A leucine near the N terminus is the landmark of this site on the target, a VRR-NUC domain-containing protein. It sits on a helix whose nonpolar face is edged with acidic residues, and the starting design, a 72-residue minibinder, gathers side chains around it. All structures and binding effects described here are computed, and none has been measured.

Target: MRSPLDDLLAIAEDGDEPWFIEPKDRLTSSEIQRQQSFIAQMARIAPAVDIVAIPNAGRASDWERIQRWREGARAGALDLVITWAAHHDSDRGVFFAEFKDGQKMPSTQQRERLNRLYRMGHKCGVYRTPETLMKHLMHAGAPFVGRIAA

Starting binder: MSPRNRLGARLLAEKLDPVMISARLRDAAIRYAEGGMTDESVERVEQFPAIPDDVKRAIVETYRAVEAAMGR

Predicted complex (target, then binder):
């Protein structure tokens, strides 16, 4: 029989999912639609927050993949880097996020990236709805000027 | 479960922000507290590299709070 301490140590050692992942949902909107909705809402209610999408989509030749790798592209890179002006010592001013549709899970490469970011102390997570990501951004200290739509 | 352990688990659950941590890891930490925290087990937690720093901090702070409230 394993003790509760040994269970905690084993779960932490596994390291697969120390970061947040939004529970699955039954909504039919695509990953891209969810991300677009988030960006549009943020432009209205958090204009001081910068959002950069990292392009990882599309087929590429072997030569193109090598050039992208040399330029810093990496497998499993998250889709969004979200930044704002930090106002206090504890405010990091950065958040890494990935959108998924209601049923998809992050790939092995994405999980490895999330684990790395989390262990460095960066705020990160996997999201399915704009509302949840915006709530987490507010919790992290990002400046909002309006209310999140219900 | 003893009253001491129940208090520790409750306080730890309040400190572990469910917004920023996986449910799996959070639940494991709470179950650990339910089983009874000791000087020795808390030291093992602190020294274990794979436990995130915020979880270590929450466990240590909870342990100290229980000692203060319930006596040594």
């Amino acid at each position: 029989m394993r003790s509760p301490l040994d269970d905690l140590l084993a779960i932490a050692e596994d390291g697969d999912e120390p970061w947040f992942i939004e529970p699955k949902d039954r909504l039919t909107s695509s990953e891209i639609q969810r991300q677009q909705s988030f960006i549009a809402q943020m432009a209205r209610i958090a204009p001081a927050v910068d959002i950069v999408a990292i392009p990882n989509a599309g087929r590429a030749s072997d030569w193109e993949r090598i050039q992208r790798w040399r330029e810093g592209a990496r497998a499993g890179a998250l889709d969004l880097v979200i930044t704002w002006a930090a106002h206090h010592d504890s405010d990091r001013g950065v958040f890494f996020a990935e959108f998924k549709d209601g049923q998809k899970m992050p790939s092995t490469q994405q999980r490895e990236r999330l684990n790395r970011l989390y262990r460095m102390g960066h705020k990160c997570g996997v999201y399915r709805t704009p509302e949840t990501l915006m709530k987490h951004l507010m919790h992290a200290g990002a400046p909002f000027v309006g209310r999140i739509a219900a | 479960m003893s009253p001491r352990n129940r208090l520790g688990a409750r306080l730890l659950a309040e400190k572990l922000d469910p917004v920023m941590i996986s449910a799996r890891l959070r639940d494991a930490a709470i179950r650990y507290a339910e089983g009874g925290m000791t000087d020795e087990s808390v030291e093992r937690v602190e020294q274990f590299p794979a436990i995130p720093d915020d979880v270590k901090r929450a466990i240590v702070e909870t342990y100290r709070a229980v000692e203060a409230a319930m006596g040594r």

That leucine is the target's Leu8, met by the binder's Ala28, Tyr32 and Ile51. The binder's loop after helix 1 covers another patch, formed by the target's Phe95, Lys123, His136 and His139.

## Design 1: Arg44 to Lys

When you put Arg44 to Lys into the binder, predicted affinity for the target holds. From helix 3, the arginine lies against the target's Leu5 and forms a salt bridge with its Asp6. Lysine only grazes Leu5 and loses the bridge, so that particular pairing seems dispensable, at least while the positive charge remains. The starting design stays the running best.

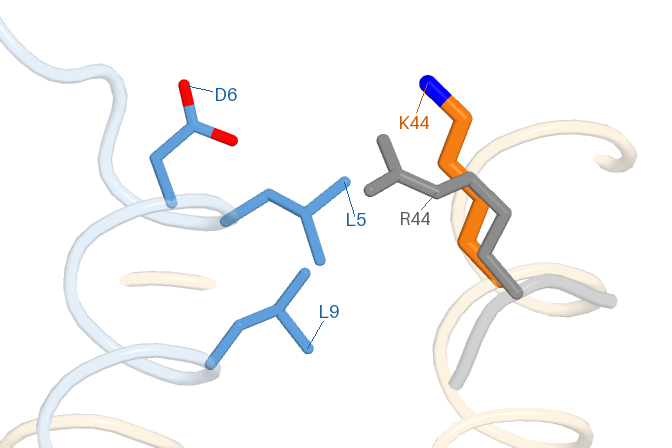
Arg44 to Lys, with the old side chain gray, the new one orange, and target Leu5, Asp6 and Leu9 blue. Here and below, any dashes link polar atoms that lie close in one sampled model; the text goes by what most predictions agree on, which may be fewer bonds.

## Design 2: Val45 to Tyr

Val45 to Tyr gives what is predicted to be a poorer binder than the running best. The valine, also on helix 3, just brushes the target's Leu5 and Leu8. With tyrosine there is no reliable model of the complex, perhaps because the ring needs more room than these helices leave. Valine stays.

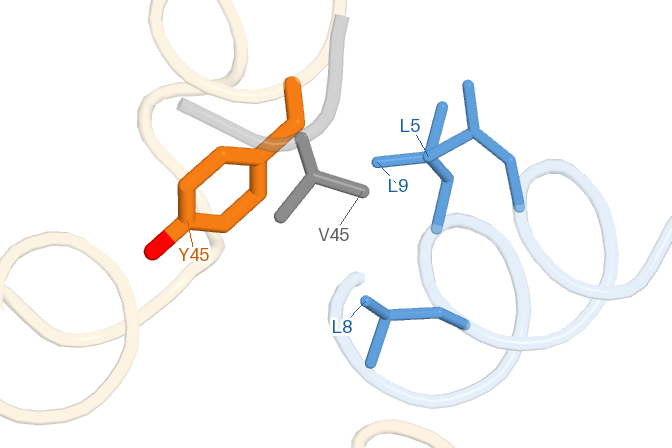
Val45 to Tyr, beside target Leu5, Leu8 and Leu9.

## Design 3: Tyr32 to Arg

Introducing Tyr32 to Arg is expected to lower binding to the target. The tyrosine reaches from helix 2 to cover the target's Leu5 and Leu8, whereas the arginine variant cannot be placed with confidence. A charged group is presumably a poor substitute for an aromatic face against leucines, and the edit is dropped.

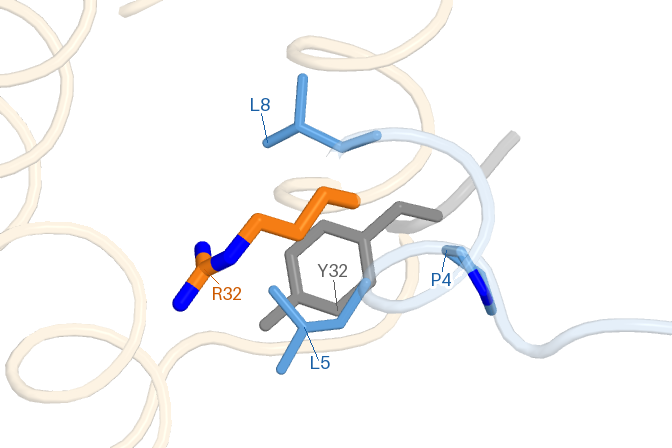
Tyr32 to Arg, with target Pro4, Leu5 and Leu8.

## Design 4: Val19 to Thr

The Val19 to Thr variant is predicted to keep the affinity of the running best. In the loop after helix 1, valine touches the target's His136 and His139 and makes a backbone hydrogen bond to His136. Threonine, similar in shape but more polar, gives up only His139, apparently at little cost. The edit is not carried forward.

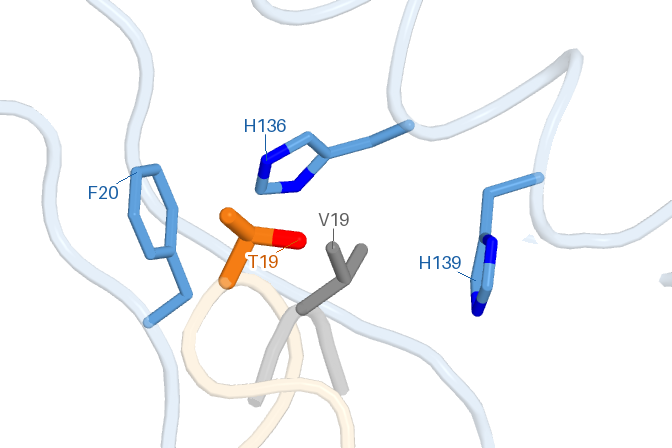
Val19 to Thr, near target Phe20, His136 and His139.

## Design 5: Ala29 to Glu

Against the running best, Ala29 to Glu loses on predicted binding. This helix 2 alanine is just within reach of the target's Leu8, and glutamate leaves the docking uncertain. A longer, charged side chain may be hard to accommodate beside that leucine, so alanine remains.

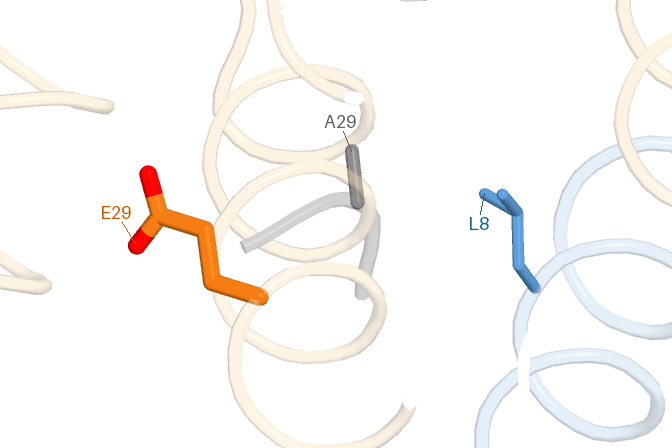
Ala29 to Glu, laid onto the earlier design's pose beside target Leu8.

## Design 6: Val19 to His

When you put Val19 to His into the binder, computed affinity holds. Like threonine, histidine preserves the backbone hydrogen bond and packing with the target's His136 but lets go of His139. The binder's Ser22 also loses its hydrogen bond to the backbone of target Glu17. Position 19 looks tolerant, plausibly because its hydrogen bond uses the main chain. Valine is retained.

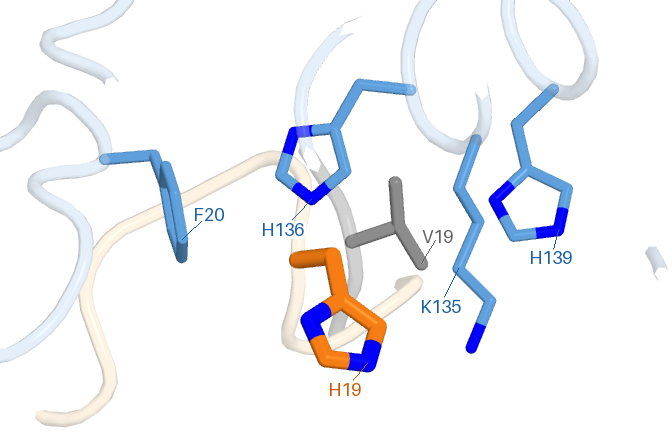
Val19 to His, with target Phe20, Lys135, His136 and His139.

## Design 7: Asp54 to Thr

Asp54 to Thr leaves the binder on par with the running best in the prediction. On helix 4, the aspartate has no consistent partner in the target. Threonine settles against target Gly121, while the binder's Ser22 loses its bond to the backbone of target Glu17. These changes may offset each other or simply matter little, and the edit is set aside.

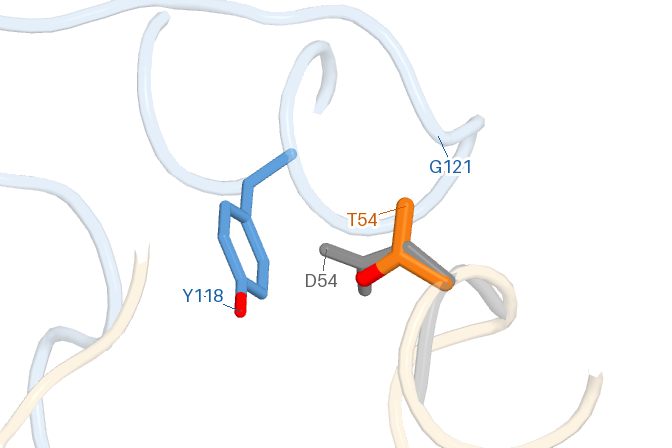
Asp54 to Thr near target Tyr118 and Gly121, with the old binder laid onto the new pose.

## Design 8: Phe48 to His

Introducing Phe48 to His is predicted to raise binding greatly. In the loop after helix 3, phenylalanine rests on the target's Leu9 and Glu13. Histidine keeps that packing and adds a hydrogen bond to Glu13. A ring that can donate a hydrogen bond probably suits this half greasy, half acidic spot better.

The interface also shifts elsewhere, so the new bond may not be the whole explanation. Binder Asp17 gains a salt bridge with target Lys135, binder Pro18 meets target His139, and binder Leu25 reaches target Ile11. In exchange, binder Val19 and Pro52 stop packing against target His136 and Tyr118, respectively, and binder Ser22 loses its bond to target Glu17. This design becomes the running best.

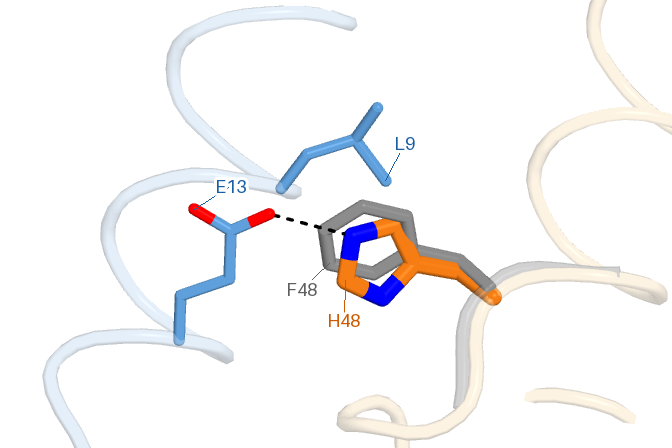
Phe48 to His beside target Leu9 and Glu13, with the old binder laid onto the new pose.

## Design 9: Asp17 to Trp

The Asp17 to Trp variant is expected to lose affinity for the target. This helix 1 aspartate pairs with the target's Lys135 and makes a backbone hydrogen bond to its His136. Tryptophan keeps the backbone bond and leans on the lysine, but cannot answer its charge. The missing salt bridge is the likely cost, and aspartate stays.

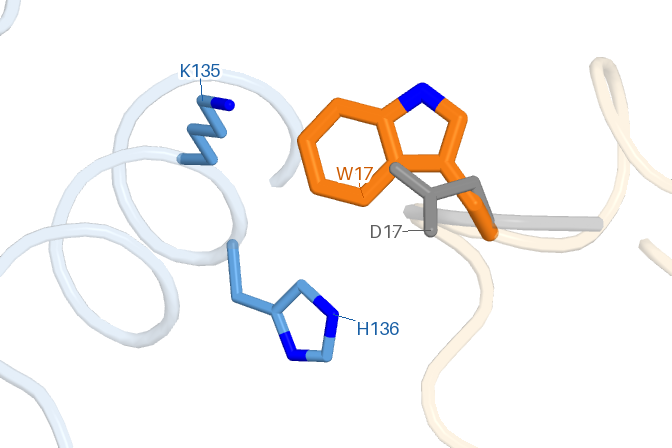
Asp17 to Trp, with target Lys135 and His136.

## Design 10: Arg44 to Met

Against the running best, Arg44 to Met loses heavily on modelled binding. Arginine contacts the target's Leu5 and bridges to its Asp6, while methionine yields no trustworthy arrangement of the complex. Since lysine was tolerated, albeit in the starting design, a positive charge near Asp6 may matter more than a well-formed bridge. Arginine is kept.

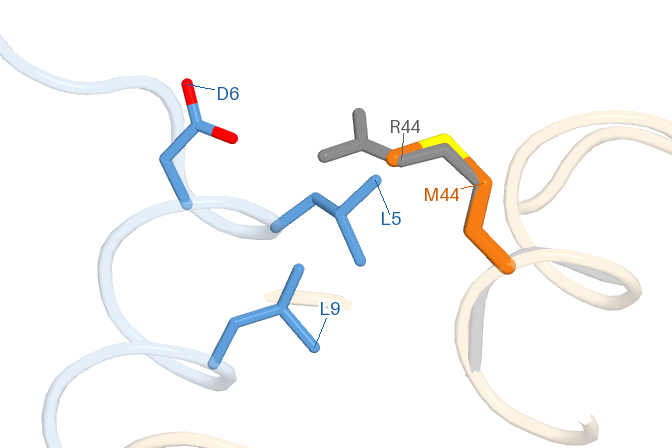
Arg44 to Met, laid onto the earlier design's pose with target Leu5, Asp6 and Leu9.

## Design 11: Ala50 to Pro

When you put Ala50 to Pro into the binder, predicted affinity falls sharply. The alanine shares a loop with the binder's His48 and tucks against the target's Ala12 and Glu13. The proline variant has no dependable placement and is discarded. Its ring might crowd the target helix or distort the loop.

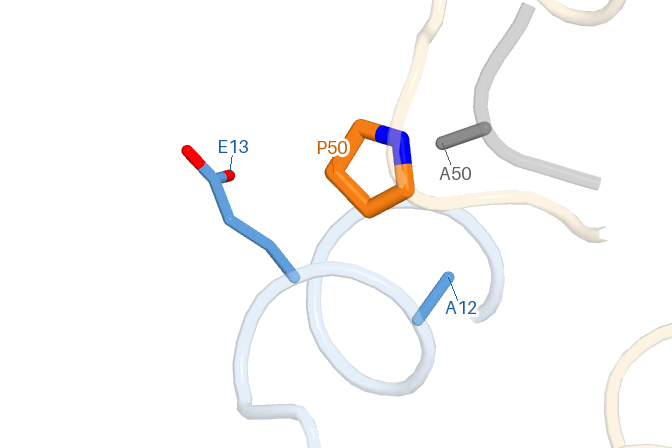
Ala50 to Pro, beside target Ala12 and Glu13.

## Design 12: Ala50 to Ile

Ala50 to Ile makes for a far poorer predicted binder than the running best. Where alanine fits against the target's Ala12 and Glu13, isoleucine again leaves the binding mode unresolved. Both replacements are larger than alanine, which suggests there is room for little more than a methyl group. Alanine remains.

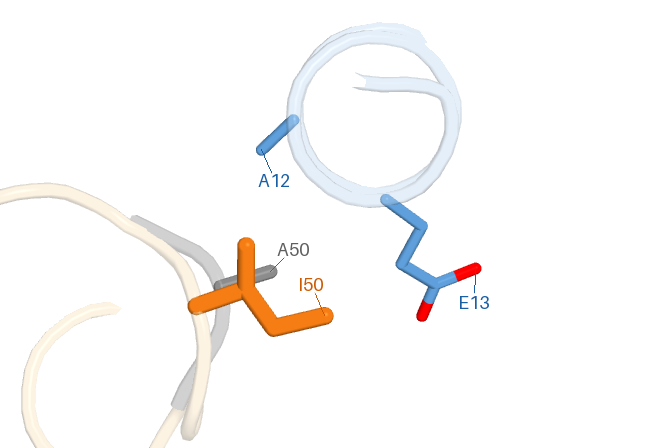
Ala50 to Ile, laid onto the earlier design's pose next to target Ala12 and Glu13.

## Design 13: Met20 to Pro

Introducing Met20 to Pro raises computed binding by a wide margin. In the loop after helix 1, proline touches the same target residues that methionine does: Phe95, Lys123 and His136. Binder Val19 picks up target His139, and binder Tyr32 slips off target Pro4. These modest changes do not explain so large a gain, though proline may hold the loop in a shape that fits. The edit joins His48 in the new running best.

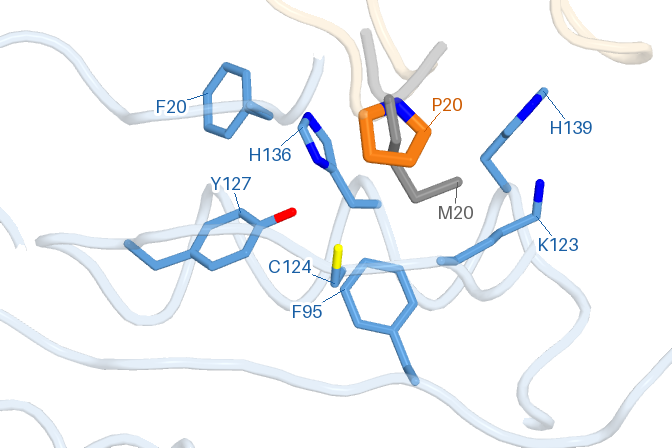
Met20 to Pro, among target residues including Phe95, Lys123, His136 and His139.

## Design 14: Arg31 to Phe

The Arg31 to Phe variant is expected to match the affinity of the running best. From helix 2, arginine only skims the target's Pro4 and Ile11. Phenylalanine sits against Pro4, and the binder's Tyr32 regains contact with it too. Extra packing at this end of the target helix seems to buy little, and the edit is not kept.

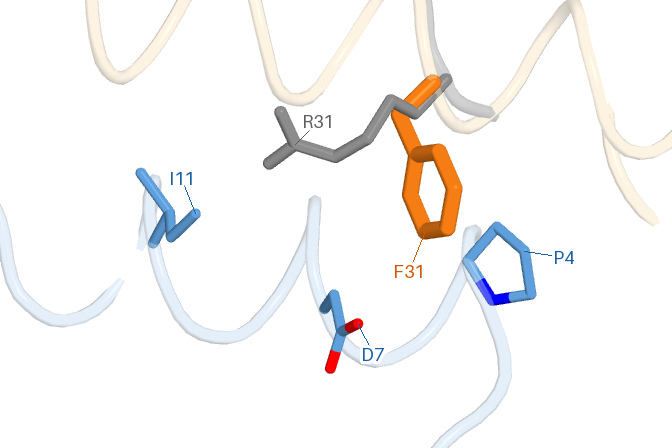
Arg31 to Phe, with target Pro4, Asp7 and Ile11.

## Design 15: Ser22 to Gly

Against the running best, Ser22 to Gly ties on predicted binding. This loop serine touches the target's Pro18 and shares a main-chain hydrogen bond with it. Glycine loses the packing but keeps the bond and adds another to the backbone of target Trp19. Binder Arg24 gains a salt bridge with target Asp16, while binder Pro20 leaves target Lys123. The trades appear to balance, and serine stays.

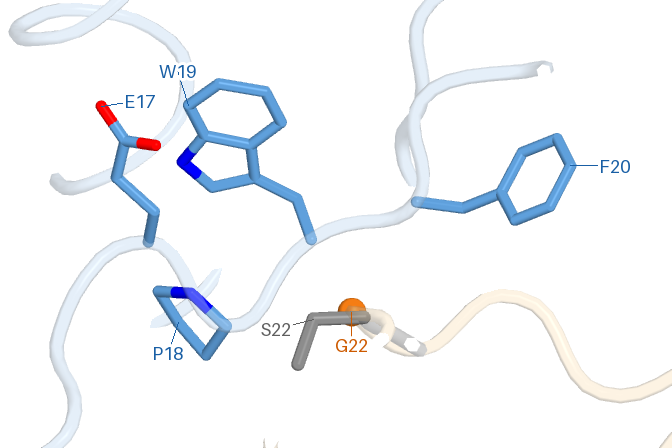
Ser22 to Gly, alongside target Glu17, Pro18, Trp19 and Phe20.

## Design 16: Ile51 to Met

When you put Ile51 to Met into the binder, modelled affinity holds. In the loop before helix 4, isoleucine contacts the target's Leu8 and Leu9, and methionine extends that reach to Ala12. However, binder Ala50 loses its own contact with Ala12, while binder Tyr32 regains target Pro4. Packing seems mostly redistributed, and the running best is unchanged.

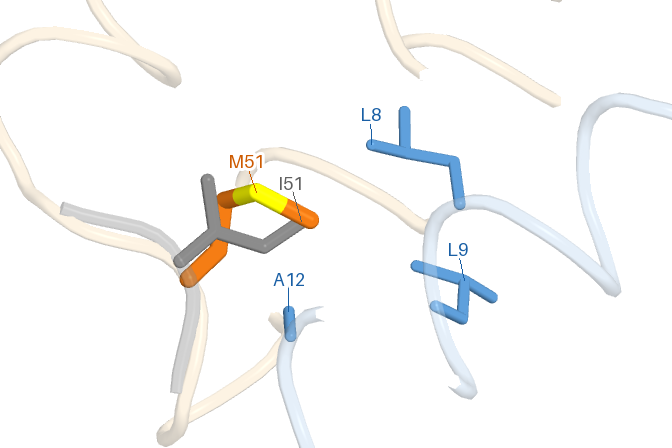
Ile51 to Met, with target Leu8, Leu9 and Ala12.

## The complex as a whole

The overall best design carries Phe48 to His and Met20 to Pro. Its interface is modelled with confidence, and it is predicted to bind far better than the start.

Final binder: MSPRNRLGARLLAEKLDPVPISARLRDAAIRYAEGGMTDESVERVEQHPAIPDDVKRAIVETYRAVEAAMGR

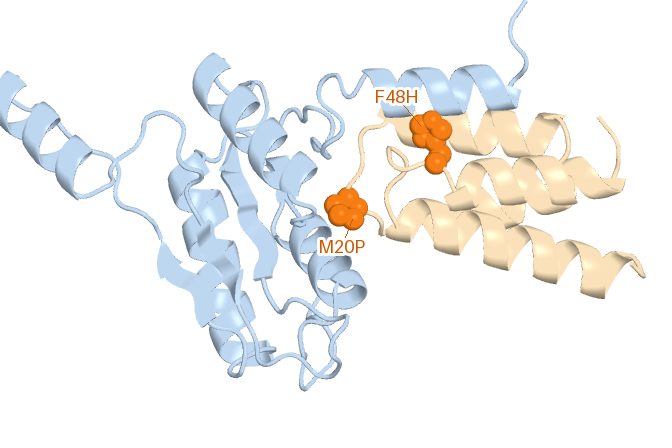
The final complex, with the target pale blue, the binder pale orange, and the binder's Pro20 and His48 side chains as orange spheres.

Along the target's N-terminal helix, the predictions favor nonpolar cover with polar partners at the edges. The binder's Leu25, Ala28, Tyr32 and Ile51 supply the cover, with tyrosine preferred to arginine at 32 and methionine acceptable at 51. At the edges they favor histidine at binder position 48, hydrogen bonded to target Glu13, a positive residue at 44 near target Asp6, and a small alanine at 50. Binder Arg24 also pairs with target Asp14, though no edit tests it.

At the other patch, they favor proline at binder position 20, against target Phe95, Lys123 and His136, and aspartate at 17, opposite target Lys135. Binder positions 19, 22, 31 and 54 accept the replacements tried without a clear gain. The predictions argue against adding bulk at 45 or 50, placing an acid at 29, or removing the charge at 17 or 44.